Substitutions in a minibinder against bacterial ureidoglycolate hydrolase

A phenylalanine on one strand of bacterial ureidoglycolate hydrolase, the target, offered its aromatic ring to both a helix and a long loop of a 68-residue minibinder. All structures and binding effects described here were computed, and none was measured.

Target sequence: MYSPGLPIPFYQGSVEEGQNLDFVYNGKAVVRTARISHRSPDITWLERHERMSQIFVGLGSSPFVMVLGKPNHQRGENIPCLEDVKAFRIPAGHGVMIHVGTWHDFPMAFAQRPVTVLTMNSDEVVRALASAESADEMNTGDVYKIDIKKRTGKVLRVPF

Starting binder sequence: SEAEENEEEFRKAGISILILNPDADADDEDIDEEDAALLRKPRKHPNGRYSYSLSDLEVPLVVEDDDE

That ring belonged to target Phe88. Elsewhere, the binder's first strand made backbone hydrogen bonds with target Gly95 and Met97, and its last strand with target Val155 and Arg157. Each trial altered the best binder so far, called the current lead, so substituted residues always belong to the binder.

Trial 1 put glutamate in place of Arg11, alanine in place of Leu39 and leucine in place of Glu58. Only Glu58 had substantial contacts, lying against target Phe88 and forming a salt bridge with target Lys86. Predicted binding was about the same, and the starting design was retained. Leu58 touched both residues, so nonpolar contact may have offset the lost charge pair.

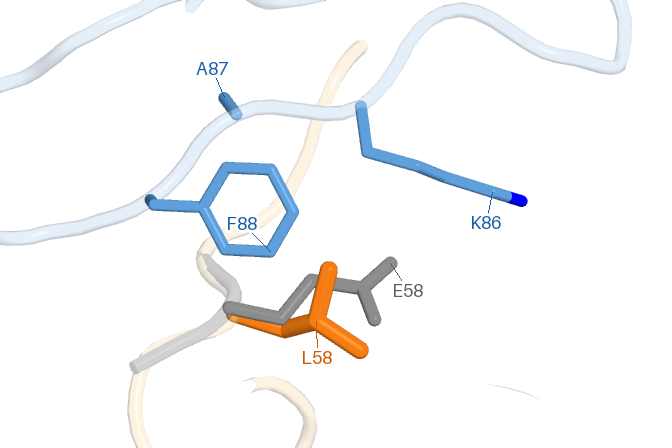
Leucine (orange) in place of Glu58 (gray), with target Lys86, Ala87 and Phe88 in blue. The close-ups each come from a single predicted structure, whose polar contacts are dashed; the text follows the consensus of the predictions, so the two can differ.

Trial 2 put methionine in place of Ala13, a first-helix residue that only grazed target Lys70 and Pro71. The variant was expected to be a much stronger binder and became the current lead. Met13 reached target Lys70, Lys86 and Phe88, while binder Ile15 gained contact with target Phe88 and Val96. The long, flexible side chain probably filled space between the ring and the lysines' hydrocarbon stems that alanine had left empty.

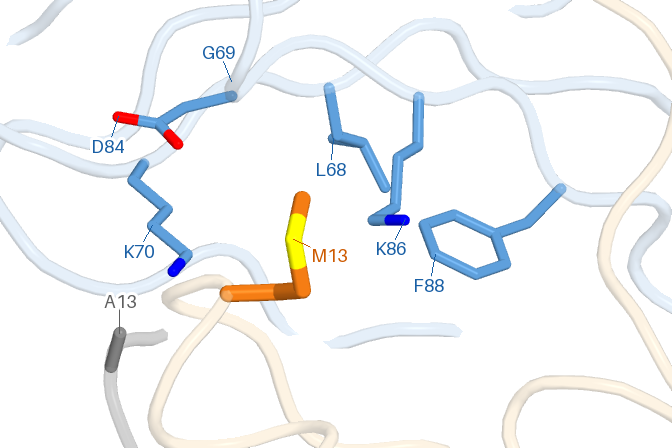
Methionine in place of Ala13 near target Leu68, Lys70, Lys86 and Phe88, with the old binder laid onto the new pose.

Trial 3 combined asparagine in place of Asp35, proline in place of Leu54 and lysine in place of Pro60. On the target, these had respectively formed a salt bridge with Arg113, touched Phe88 and touched Pro159. The variant came out about level in the prediction and was not kept. Asn35 had no stable partner and Pro54 scarcely reached the ring, while Lys60 preserved its contact. The lost interactions may have contributed little.

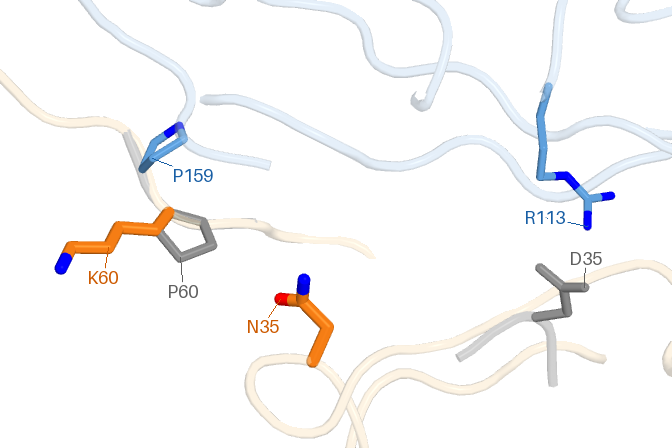
Lysine in place of Pro60 and asparagine in place of Asp35, with target Arg113 and Pro159.

Trial 4 introduced arginine in place of Ile15, glutamate in place of Asp56 and phenylalanine in place of Asp66. Ile15 had nestled among target Leu68, Phe88, Val96 and Ile98, Asp56 had brushed target Arg89, and Asp66 had made a salt bridge to target Lys149 and a backbone bond to target Gly153. Predicted binding was far weaker, and the set was dropped. No reliable bound arrangement emerged. A charge in the hydrophobic cluster was a plausible cause, though the loss of Asp66 could also have mattered.

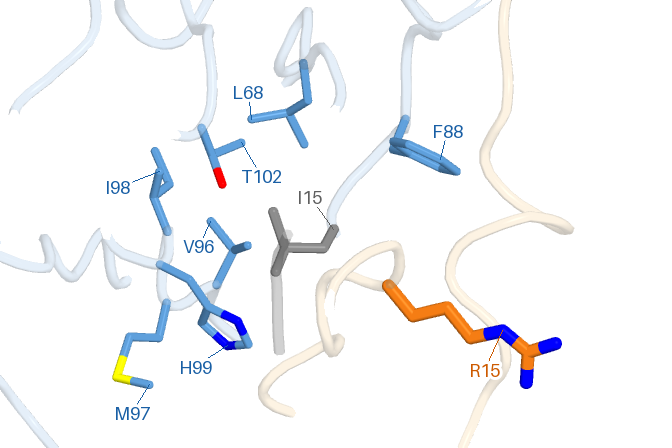
Arginine in place of Ile15, laid onto the earlier pose beside target Leu68, Phe88, Val96 and Ile98.

Trial 5 tested valine in place of Ile31, a loop residue without lasting target contact. This was expected to make little difference, and the current lead stood. Valine also stayed clear of the target, which probably explained the indifference.

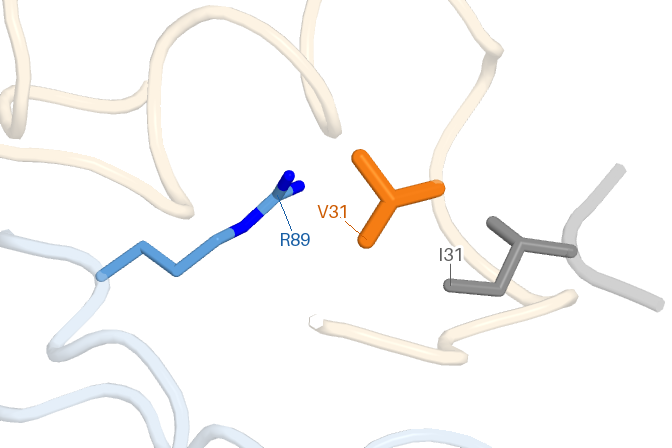
Valine in place of Ile31, with target Arg89 and the old binder laid onto the new pose.

Trial 6 put proline in place of Ala26, asparagine in place of Asp35 and glutamate in place of Ala37. Ala26 had no steady partner, Asp35 paired with target Arg113, and Ala37 skimmed target Arg89. The variant came out ahead in the prediction, and all three substitutions were carried forward. Asn35 now sat among target Ser61, Ser62, Pro63, Pro91 and Ala92, hydrogen bonding to the alanine's backbone, and binder Asp32 gained a backbone bond to target Ser61. Pro26 and Glu37 made no stable contacts. Since the same asparagine had not settled there in trial 3, its companions may have helped to position this segment.

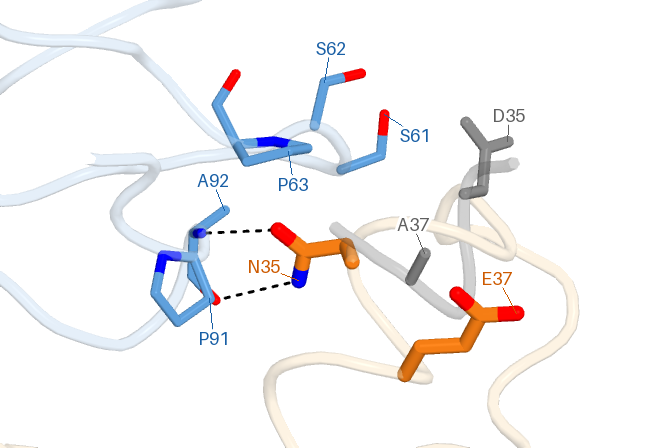
Asparagine in place of Asp35 and glutamate in place of Ala37, with target Ser61, Pro63, Pro91 and Ala92 and the old binder laid onto the new pose.

Trial 7 used aspartate in place of Asn6, which had no regular contact with the target. Predicted binding hardly moved, and asparagine stayed. Asp6 likewise found no partner, so its charge presumably had little to act on.

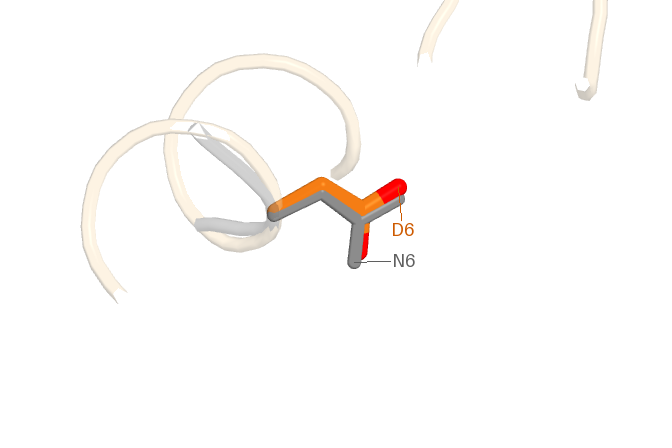
Aspartate in place of Asn6, with no target residue near enough to draw.

Trial 8 brought phenylalanine in place of Ile15, histidine in place of Leu20 and serine in place of Leu57. Ile15 had occupied its hydrophobic cluster, Leu20 had lain against target Val57 and His94, and Leu57 against target Phe88. The combination was predicted to impair binding severely and was discarded. Phe15 no longer touched target Ile98, His20 gained hydrogen bonds to the target backbone, and both Ser57 and binder Phe10 lacked contact with target Phe88. The new polar bonds apparently could not repay the disturbed nonpolar packing, although no single substitution could be blamed.

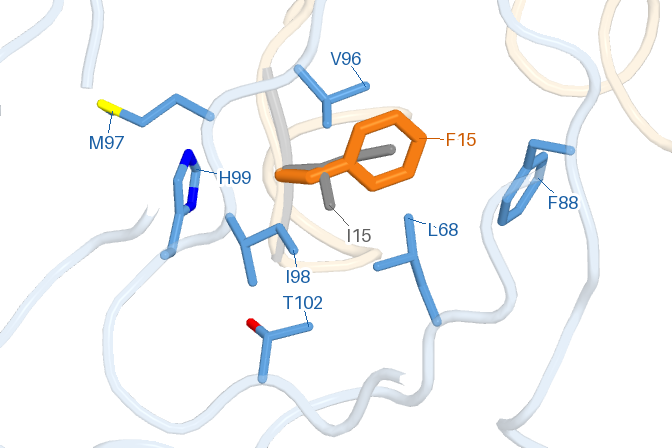
Phenylalanine in place of Ile15, with target Leu68, Phe88, Val96 and Ile98.

Trial 9 put glutamate in place of Leu54, asparagine in place of Glu64 and histidine in place of Glu68. Leu54 had touched target Phe88, Glu64 had formed a salt bridge with target Arg157, and Glu68 had been free. This variant was expected to be a weaker binder and was set aside. Glu54 stayed on the ring and paired with target Lys86, and His68 remained free. Asn64 kept its backbone bond to target Val155 but lost the salt bridge, one likely contributor to the decline.

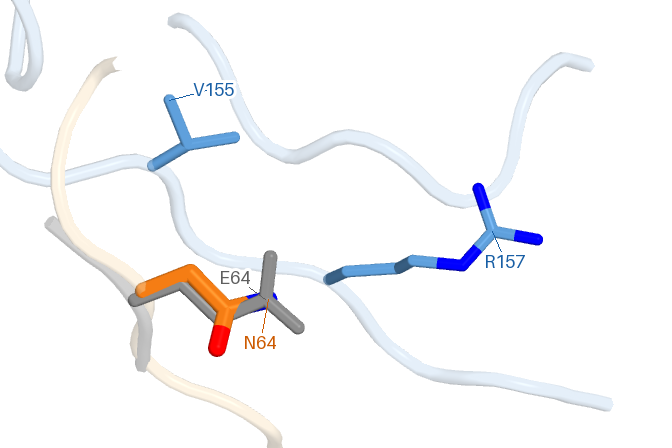
Asparagine in place of Glu64, with target Val155 and Arg157.

Trial 10 placed proline in place of Glu7, which had rested on target Tyr2. The substitution was expected to hurt and was not adopted. Pro7 lost that contact, and binder Phe10 and Ile15 came away from target Phe88. Proline lacks the amide hydrogen used in helical bonding and may have distorted the first helix.

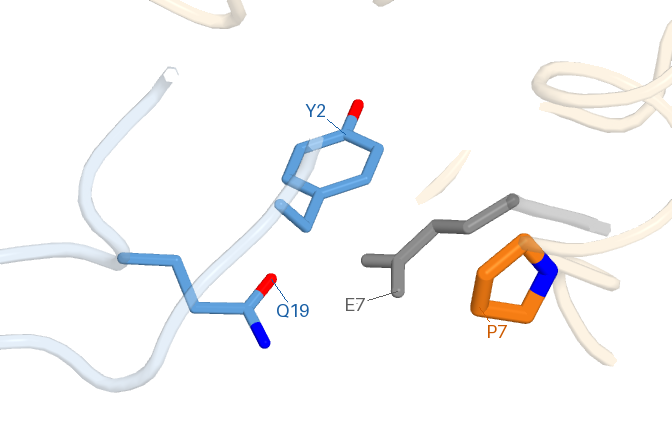
Proline in place of Glu7, with target Tyr2 and Gln19.

Trial 11 examined asparagine in place of Lys12, which lay just within reach of target Lys70. The prediction was essentially unchanged, and so the current lead remained. Asn12 was equally peripheral, suggesting that this side chain did little at the interface.

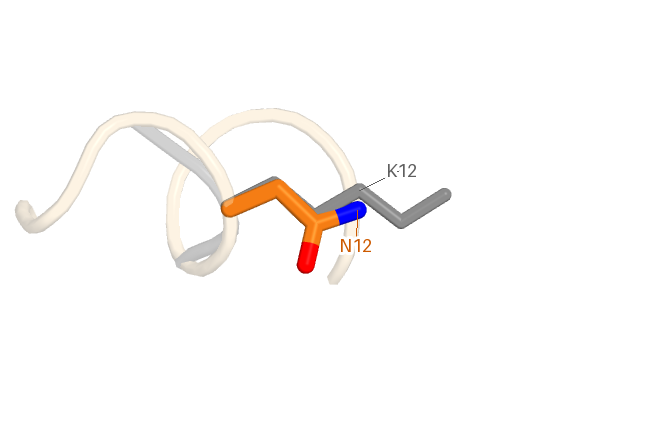
Asparagine in place of Lys12, with no target residue close enough to show.

Trial 12 combined glutamine in place of Ile31, isoleucine in place of Tyr52 and aspartate in place of Glu64. Their side chains had met target Ser61, His94 and Arg157, respectively. The variant came out behind in the prediction and was dropped. Gln31 made only glancing contact, Ile52 made no steady one, and Asp64 lost the salt bridge despite keeping its charge. Together with trial 9, this suggested that glutamate's reach mattered, though neither trial isolated it.

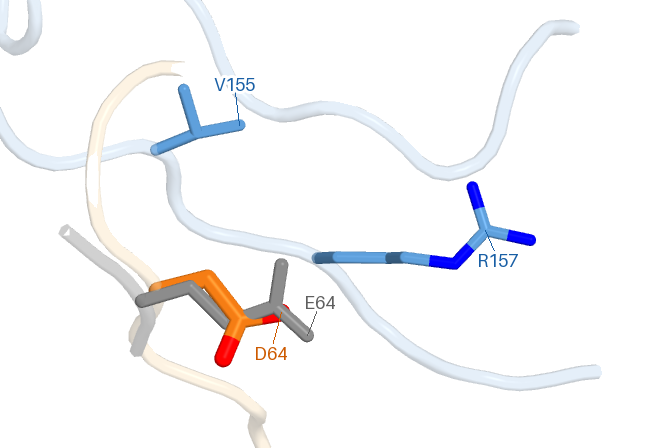
Aspartate in place of Glu64, with target Val155 and Arg157.

Trial 13 introduced valine in place of Ile31, leucine in place of Pro42 and lysine in place of Pro60. Ile31 had touched target Ser61, Pro42 had lacked a partner, and Pro60 had leaned on target Pro159. The set was predicted to improve binding and became the current lead. Val31 lost its contact, Leu42 grazed target His94, and Lys60 stayed on target Pro159. Binder Asp32 and Tyr52 gained packing against target Ser61 and Pro91, respectively. These small shifts did not clearly explain the gain, and Val31 and Lys60 had each appeared earlier without evident benefit.

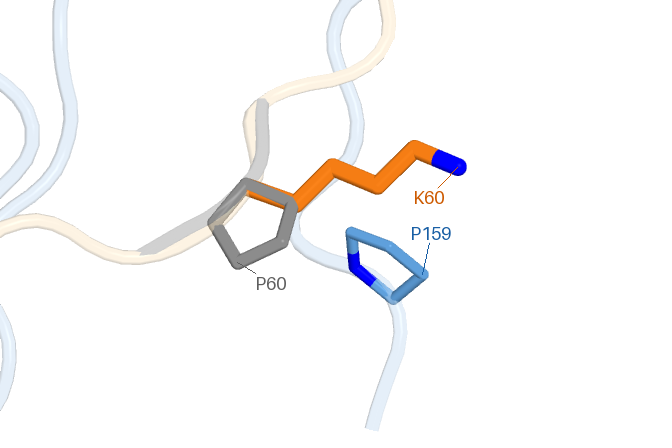
Lysine in place of Pro60, with target Pro159.

Trial 14 put serine in place of Gly14 and phenylalanine in place of both Glu58 and Val63. Gly14 had hydrogen bonded to target His99 and Thr102, Glu58 had paired with target Lys86, and Val63 had touched target Lys154 and Leu156. Predicted binding was much weaker, and none was kept. Ser14 retained the hydrogen bonds, Phe58 traded the salt bridge for packing, and Phe63 met target Leu82 and Leu156. Binder Met13 lost target Lys86 and Phe88, so added bulk at position 14 or 58 may have displaced it.

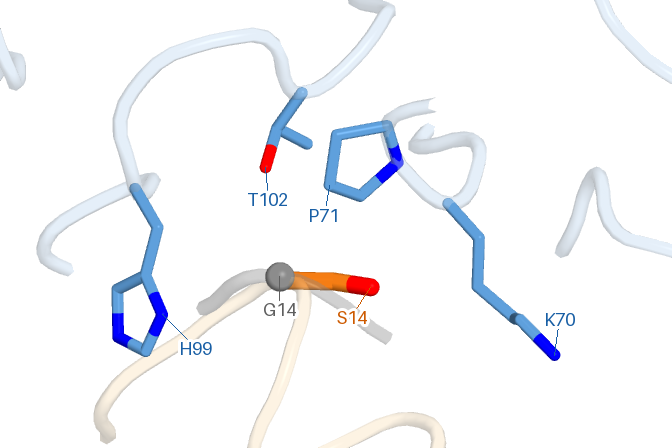
Serine in place of Gly14, with target Lys70, Pro71, His99 and Thr102.

Trial 15 tried isoleucine in place of Pro22, a loop residue in faint contact with target His94. It was expected neither to help nor to hurt, and proline was retained. Ile22 remained marginal, and a new backbone bond between binder Asn21 and target Gly93 apparently added little.

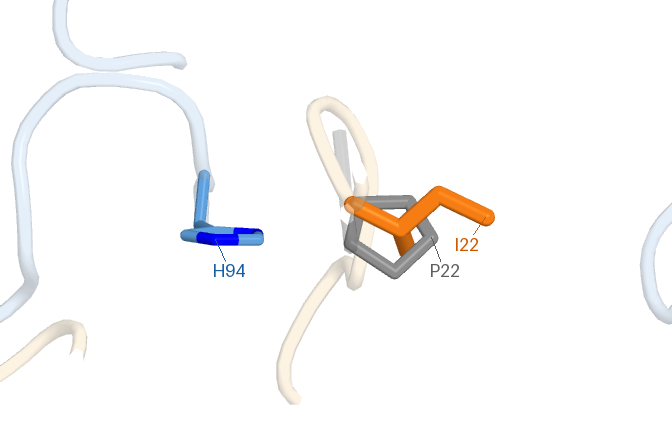
Isoleucine in place of Pro22, with target His94.

Trial 16 used methionine in place of Ile15, isoleucine in place of Leu18 and tyrosine in place of Leu38. Ile15 had contacted target Leu68, Val96 and Ile98; Leu18, target Ile55, Gly95 and Val96; and Leu38, target Pro63, Arg89 and Pro91. The variant was expected to be a weaker binder and was passed over. Met15 exchanged target Ile98 for Phe88, Ile18 added target Leu21, and Tyr38 lost target Pro63. Binder Asp32 also lost its backbone bond to target Ser61. All three side chains remained largely nonpolar, so shape was probably at issue somewhere in the set.

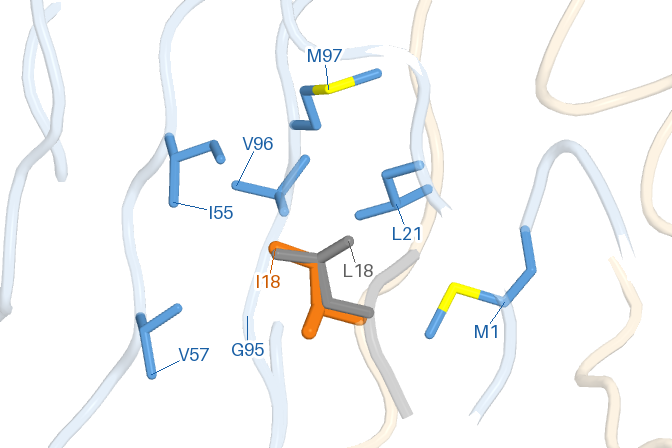
Isoleucine in place of Leu18, with target Leu21, Ile55, Gly95 and Val96.

Trial 17 brought tryptophan in place of Leu18, glutamate in place of Leu20 and valine in place of Lys60. The leucines had covered the surface around target Ile55, Val57, His94 and Val96, while Lys60 had touched target Pro159. The variant came out far behind in the prediction and was rejected. Trp18 gained target Leu21 and Val57 but lost Val96, Glu20 hardly reached the target, and Val60 kept its contact. Bulk and charge on this mostly nonpolar patch were the likely, though inseparable, causes.

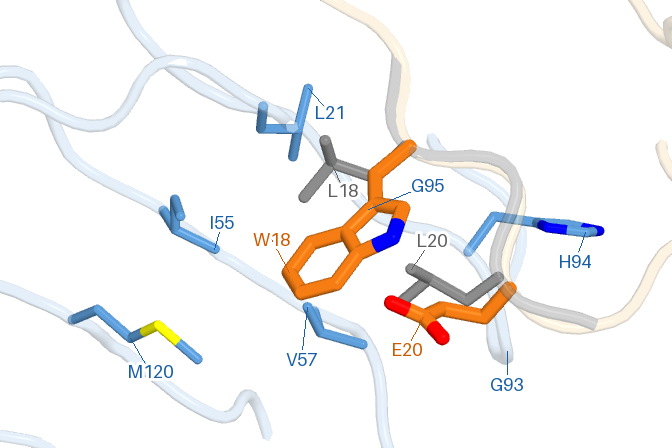
Tryptophan in place of Leu18 and glutamate in place of Leu20, with target Leu21, Ile55, Val57 and His94.

Trial 18 tested only arginine in place of Ile15, which had sat against target Leu68, Val96 and Ile98. It was predicted to impair binding greatly, and isoleucine stayed. Arg15 left the cluster and merely brushed target His99, probably because a long, charged side chain could not be buried there. This substitution alone might therefore have accounted for trial 4.

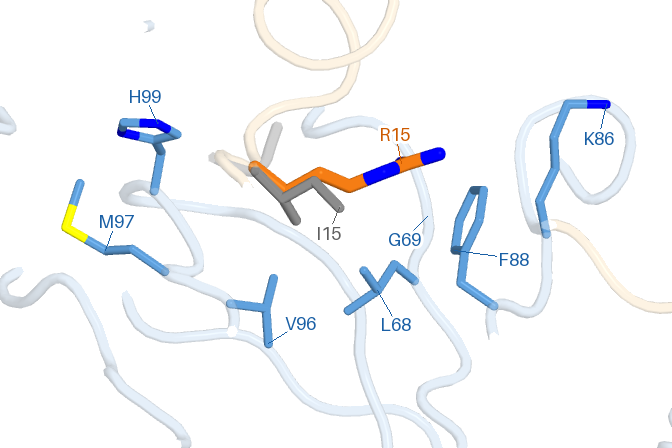
Arginine in place of Ile15, with target Leu68, Phe88, Val96 and His99.

The best design overall came from trial 13 and was expected to be a far stronger binder than the start, with a confidently modelled interface. It carried Met13 from trial 2; Pro26, Asn35 and Glu37 from trial 6; and Val31, Leu42 and Lys60 from trial 13.

Final binder sequence: SEAEENEEEFRKMGISILILNPDADPDDEDVDEENAELLRKLRKHPNGRYSYSLSDLEVKLVVEDDDE

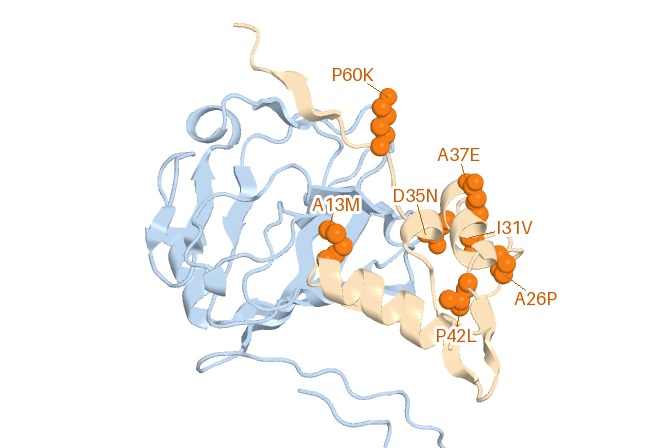
The final complex, with the target pale blue, the binder pale orange and side chains that differ from the start as orange spheres.

The predictions favored nonpolar side chains fitted to the surface around target Leu68, Phe88 and Val96. The clearest evidence was for methionine at binder position 13 and isoleucine at 15, with binder Phe10, Leu54 and Leu57 also covering the ring. Combined substitutions gave less direct support to glycine at 14, leucines at 18 and 20, asparagine at 35 beside target Ala92, and a glutamate at 64 long enough to reach target Arg157. These sat on a framework of backbone hydrogen bonds from the binder's first strand, long loop and last strand. Positions 6, 12, 22 and 60 appeared tolerant. The predictions disfavored arginine at 15 and proline at 7 and, less certainly, added bulk around Met13, larger residues at 15 or 18, polar residues at 20 and shorter side chains at 64.